Q: The target is an HPr-rel-A system PqqD family protein from Bacteroidota, possibly a single domain of it: MRIKKNIAISESGFMFNPITGESFTVNPIGTEILQMINDGFESDQIIEAICNKYQVDQHTFDKDLTDFTGMLDHHHLSQHHDKEEA

The starting binder is a nanobody, numbered sequentially: QVQLQESGGGLVQAGESLRLSCAASGGTSSIKIMGWFRQAPGKEREFVASIKNVFGMTYAMDFVKGRFTISRDNSKNTLYLQMNSLKPEDTAVYYCAASRYRYLTKDEEDYDYWGQGTQVTVSS

Backbone model:
């Protein structure tokens, strides 16, 4: 999974879709997760890194990460491969 | 039964700020999303913004860009809408809404619970 190249992302966690005009914001942890997604990290790697860094419950974070990535897909902010849609 | 009560509406001059509040009570553990809608005279109700307690994620329409900030106080089950640089076109009844739906959504039909609304009037 990667964030679509046409989505504007700021260091402060602001995302903007220029096609739809819709805006999203996330907190600093959310910004770190977006960077890991774009670096090609898999969900298990993201869970391990964040839970170790912030001492958070892995089960709770896994649910939150699943909700977050589902949200990215639902709003067409992400793509699963570096391929154009057919 | 979930109940939502808005407050903080009123009459303000263009360029001023106003903060709306929405207190949620009753069976609130099933609520995943809270949001704000508004209805101007003679228009259909429209989505303003929504928030979910997952990495502080918010979703907002372009027309409110940079002027409105949605937030939530989890300890009080209270939703806020900070409205800055108000314009006469922001005049509307503002509704608090809550949903059991898992994803942030702009679709009015995805919201299960609604407040009675609070009037915001912006004069030039």
């Amino acid at each position: 999974m990667r964030i679509k190249k046409n989505i504007a992302i700021s260091e402060s966690g602001f995302m903007f879709n220029p096609i739809t005009g819709e805006s999203f914001t996330v907190n600093p942890i959310g910004t770190e997760i977006l960077q890991m997604i774009n670096d090609g990290f898999e969900s298990d790697q993201i869970i391990e890194a964040i839970c170790n860094k912030y001492q958070v419950d892995q089960h709770t974070f896994d649910k939150d990460l699943t909700d977050f990535t589902g949200m990215l897909d639902h709003h067409h902010l992400s793509q699963h491969h570096d391929k154009e849609e057919a | 039964q979930v109940q939502l009560q808005e407050s903080g509406g009123g009459l303000v001059q263009a360029g001023e700020s106003l903060r709306l509040s929405c207190a949620a009570s009753g069976g609130t553990s099933s609520i995943k999303i809270m949001g704000w809608f508004r209805q101007a005279p003679g228009k259909e109700r429209e989505f303003v913004a929504s928030i979910k307690n997952v990495f502080g994620m918010t979703y907002a329409m372009d027309f409110v860009k940079g002027r409105f900030t949605i937030s939530r106080d989890n300890s009080k089950n209270t939703l806020y809408l900070q409205m800055n640089s108000l314009k006469p076109e922001d005049t509307a009844v503002y509704y608090c809404a809550a949903s059991r739906y898992r994803y942030l959504t702009k679709d009015e039909e995805d919201y299960d619970y609604w407040g009675q609304g609070t009037q915001v009037t912006v004069s030039s």

A: All structures and outcomes here are model predictions, untested by experiment.

Q: What does N53D do in the binder's CDR2?

A: N53 has no stable contact with the target. Predicted binding is improved, and this variant becomes the parent sequence. D53 makes no stable contact either, though the binder's V54 now reaches target D67, so the benefit may be indirect.

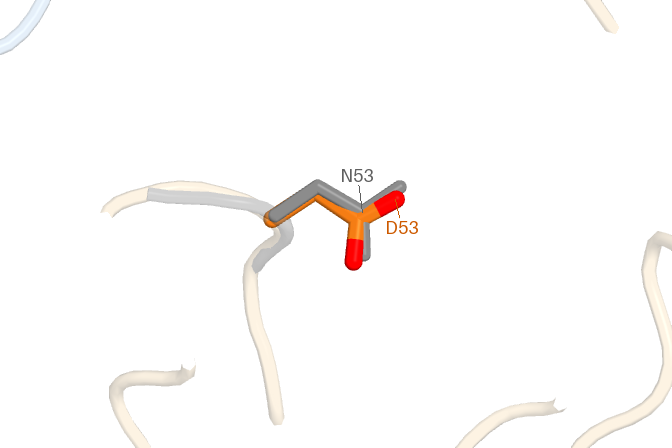
N53D, with no target residue near enough to draw; close-ups show old side chains in gray, new ones in orange and target residues in blue. Each close-up shows one of several predicted models, with close polar atoms joined by dashes; the text follows the consensus of the predictions, so the two can differ.

Q: What about V54I/R102P?

A: V54 rests against the target's helical D64, D67, F68 and M71, while R102, in CDR3, forms a salt bridge with D67. The pair is a predicted loss. I54 keeps only D64 and F68, P102 just grazes M71, and D67 loses its bridges to both binder R102 and K52. Either swap could be responsible.

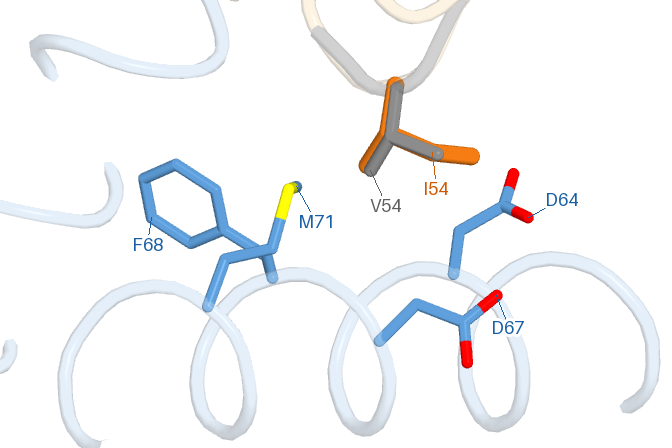
V54I beside target D64, D67, F68 and M71.

Q: And V54I alone?

A: Replacing that same helix-facing valine, it is less likely to bind, by the model. I54 touches target D64, F68 and M71 but not D67, suggesting that the extra carbon fits poorly.

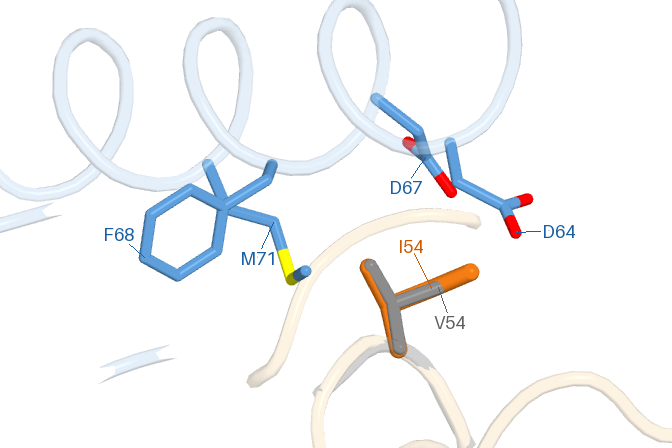
V54I with target D64, D67, F68 and M71.

Q: How does V54R/T58Q fare?

A: V54 meets the helix, and T58, also in CDR2, hydrogen-bonds to the target's strand at T25, partly backbone to backbone. Predicted binding is greatly reduced. The model cannot place this variant reliably; arginine may crowd the helix, but the swaps cannot be separated.

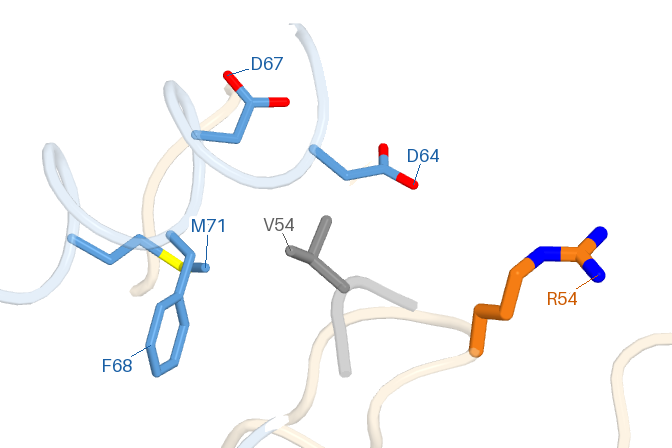
V54R laid onto the parent's pose, near target D64, D67, F68 and M71.

Q: What happens with V54T/G56D?

A: V54 has its helix contacts, and G56 only brushes target T25, V26 and N27. This is a predicted gain and the new parent sequence. T54 keeps valine's contacts and adds a hydrogen bond to target D67, while D56 stays peripheral. A hydroxyl on a valine-sized side chain plausibly suits this acidic spot, though either swap may contribute.

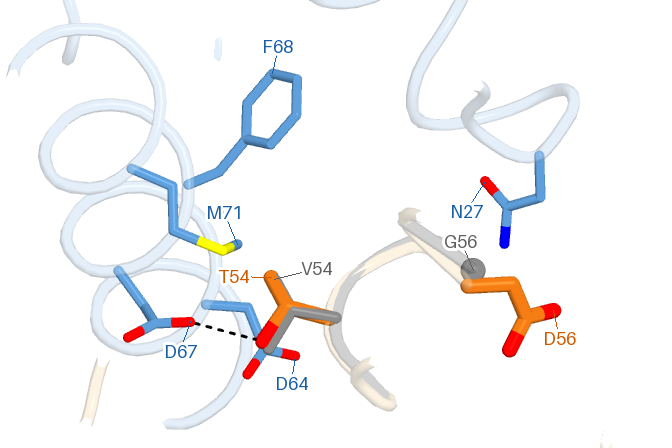
V54T/G56D among target N27, D64, D67, F68 and M71.

Q: What does F55Y do?

A: F55, in CDR2, nestles among target I29, G30, I33, F61, D64 and F68, with a backbone hydrogen bond to N27. Predicted binding is reduced. Y55 loses F61, binder T54 loses D64 and its bond to D67, and binder M57 loses F68. The largely hydrophobic pocket probably accommodates the hydroxyl poorly.

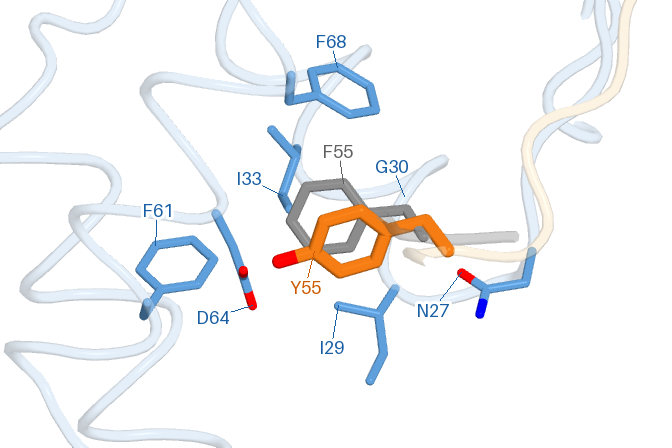
F55Y amid target N27, I29, G30, I33, F61, D64 and F68.

Q: And F55Y/K106E?

A: F55 fills that pocket, and K106, in CDR3, forms a salt bridge with target E22. The predicted loss is large. E106 has no stable partner, binder A60 loses its backbone pairing with target S23, and binder D53 sits near the like-charged D67. Since F55Y alone costs less, reversing the charge facing E22 probably adds to the damage.

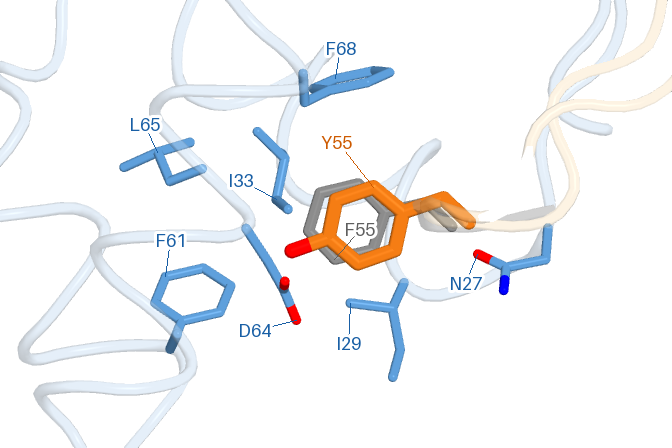
F55Y with target N27, I29, I33, F61, D64, L65 and F68.

Q: What about D56L?

A: D56 lies at the fringe of target T25, V26 and N27. The variant is less likely to bind, by the model. L56 is equally peripheral, and binder A60 loses a hydrogen bond to target S23. This edge may prefer a polar residue.

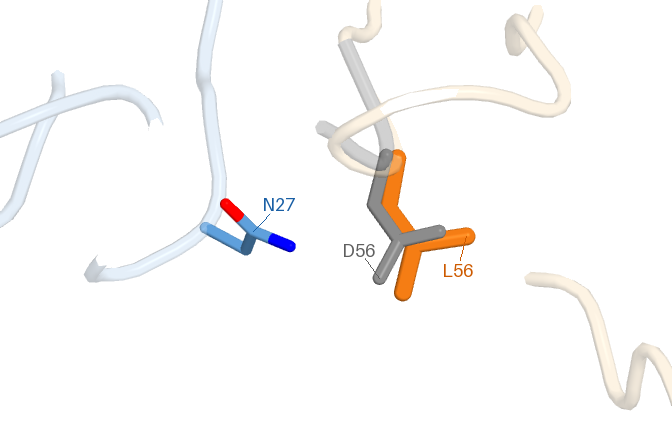
D56L near target N27.

Q: What does D110L do in CDR3?

A: D110 has no lasting contact with the target. Predicted binding is improved, so the swap joins the parent sequence. L110 has none either, leaving the gain unexplained by contacts.

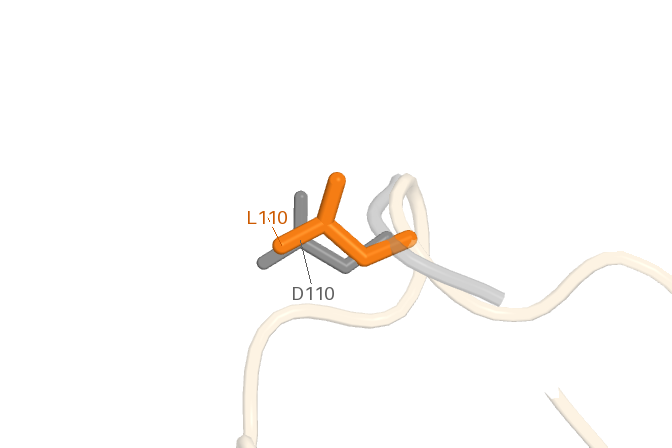
D110L, with no target residue close enough to draw.

Q: How does M57G/T58Y fare?

A: M57, in CDR2, lies against target F24, V26, F68 and M71, and T58 hydrogen-bonds to T25. The result is a large predicted loss, with no dependable binding arrangement. Glycine removes a hydrophobic side chain spanning strand and helix, and tyrosine replaces a compact hydrogen bonder; either could matter.

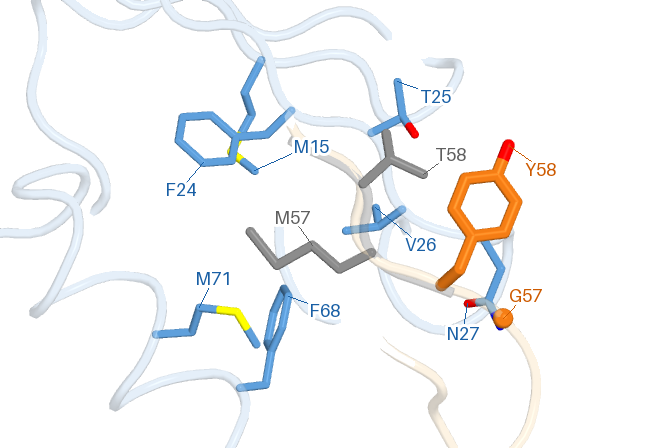
M57G/T58Y laid onto the parent's pose, near target M15, F24, T25, V26, N27, F68 and M71.

Q: What about D56E/Y103H?

A: D56 skims the target around N27, while Y103, in CDR3, leans on target G70, M71 and H74. Predicted binding is essentially unchanged, and the parent sequence stays. E56 now rests against N27, and H103 keeps tyrosine's contacts. Preserving the charge and the ring probably makes the pair tolerable.

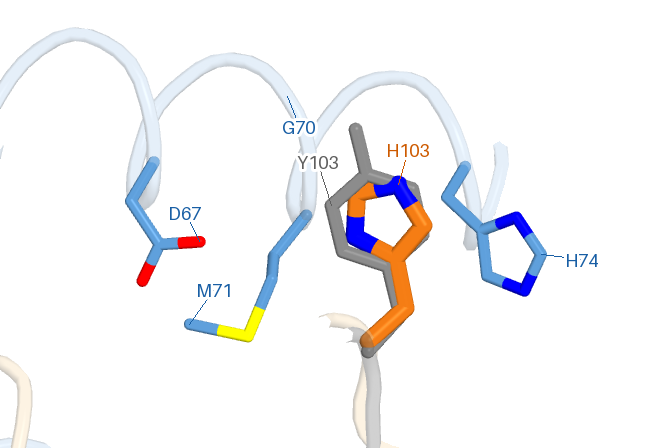
Y103H beside target D67, G70, M71 and H74.

Q: What does L104P do?

A: L104, in CDR3, touches target M71 and hydrogen-bonds through its backbone to H75. Predicted binding is reduced. P104 retains both interactions, so contacts do not explain it; proline may strain the loop.

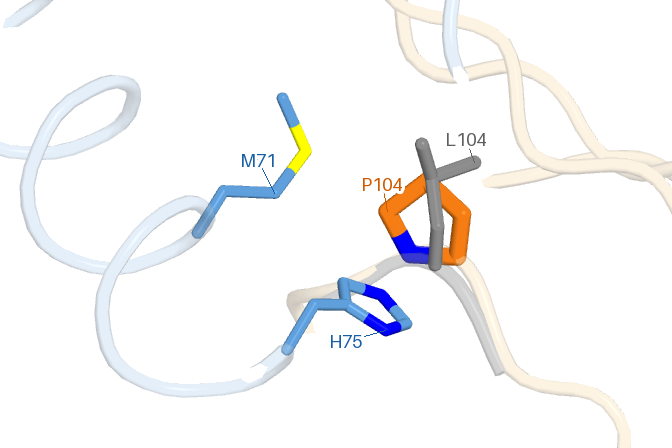
L104P next to target M71 and H75.

Q: And Y103D?

A: Y103 covers target G70, M71 and H74. The swap gives a predicted loss. D103 keeps only H74 and brings negative charge near target D67, so lost ring packing and repulsion are both plausible causes.

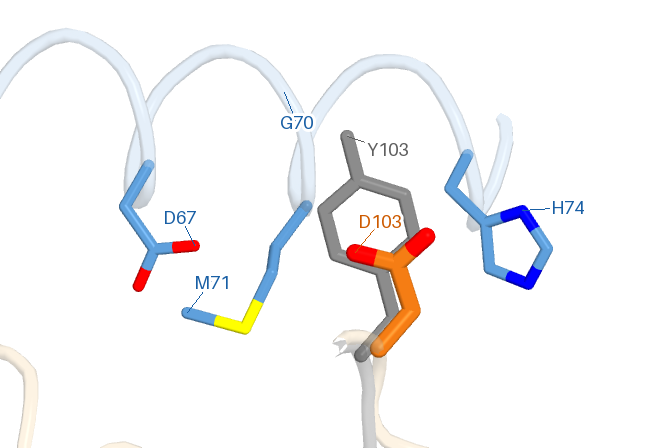
Y103D with target D67, G70, M71 and H74.

Q: What happens with T58D/Y59V?

A: T58 bonds to target T25; its CDR2 neighbor Y59 hydrogen-bonds to target E22 and lies against E22, F24 and H75. This variant is far less likely to bind, by the model. D58 keeps the strand pairing but loses a bond to T25's backbone, and V59 loses H75 and the E22 hydrogen bond. Both losses may contribute.

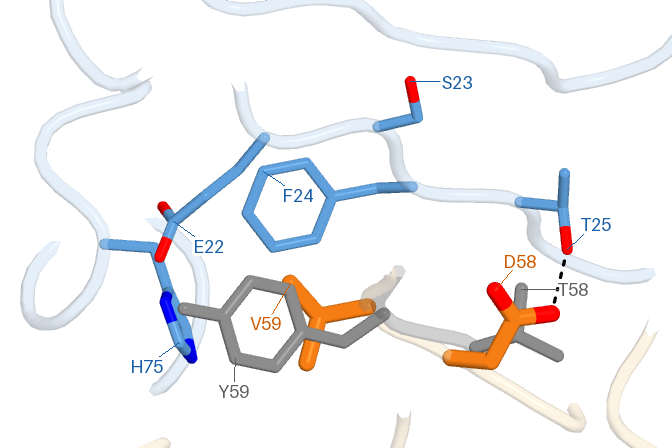
T58D/Y59V along target E22, S23, F24, T25 and H75.

Q: What about T54H?

A: In the current parent sequence, T54 touches target D64 and F68 and hydrogen-bonds to D67. Predicted binding is reduced. H54 bonds to D64 instead and still touches D67, but loses F68. Like isoleucine, it may be too bulky here.

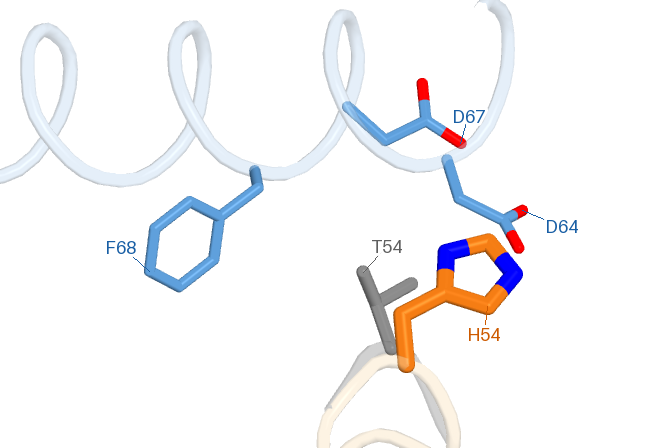
T54H beside target D64, D67 and F68.

Q: How does R102L fare?

A: R102 forms a salt bridge with target D67. Predicted binding is about the same, and the parent sequence is kept. L102 makes no stable contact, so the bridge seems dispensable, perhaps because binder K52 and T54 also engage D67.

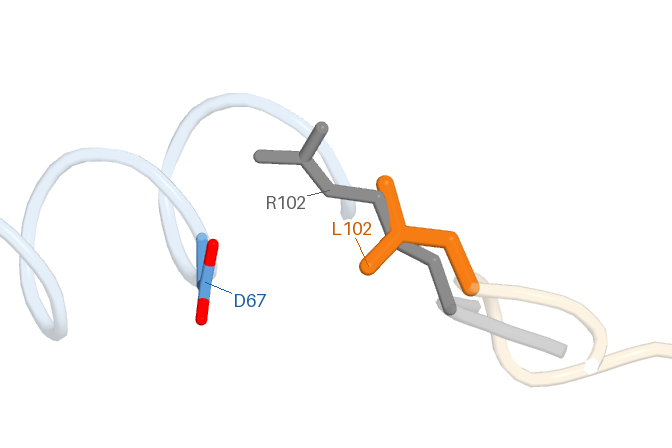
R102L near target D67.

Q: And F55I/Y103T?

A: F55 occupies the hydrophobic pocket, and Y103 lies over target G70, M71 and H74. The predicted loss is large, and the model finds no trustworthy placement. Removing both rings probably sacrifices too much packing, though neither swap's share is known.

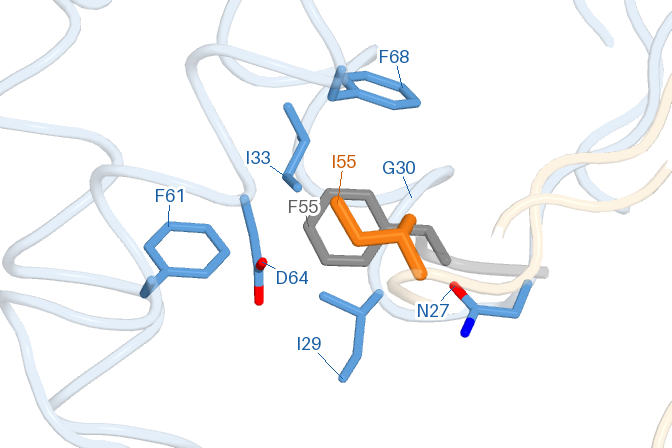
F55I amid target N27, I29, G30, I33, F61, D64 and F68.

Q: Which design is best overall?

A: The one carrying N53D/V54T/G56D/D110L, which the model rates far more likely to bind than the start, with a confidently predicted interface: QVQLQESGGGLVQAGESLRLSCAASGGTSSIKIMGWFRQAPGKEREFVASIKDTFDMTYAMDFVKGRFTISRDNSKNTLYLQMNSLKPEDTAVYYCAASRYRYLTKDEELYDYWGQGTQVTVSS

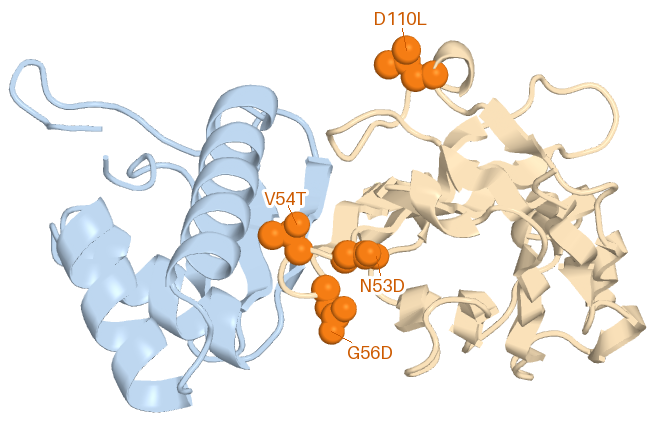
The final complex, with the target pale blue, the binder pale orange and side chains that differ from the start as orange spheres.

Q: What does this target want from a binder?

A: The predictions favor a CDR2 that pairs with the target's strand and fills the hydrophobic surface beside it. Binder F55 suits the pocket around target I29, I33, F61 and F68, and binder M57 spans F24, V26, F68 and M71. Binder T58, Y59 and A60 supply hydrogen bonds along target E22 to T25, although the support for keeping 57 to 59 comes only from paired swaps.

Against the acidic helix, the model favors a small residue at binder position 54, with threonine bonding to target D67 alongside binder K52. In CDR3 it favors a ring at 103, leucine at 104 and a positive charge at 106 facing target E22, while R102 appears replaceable. Binder D53, an acidic residue at 56 and L110 are favored without a clear contact explanation.

The predictions argue against extra bulk at binder position 54, a hydroxyl on the ring at 55, leucine at 56, proline at 104, and negative charge at 103 or 106, near the target's own acidic residues.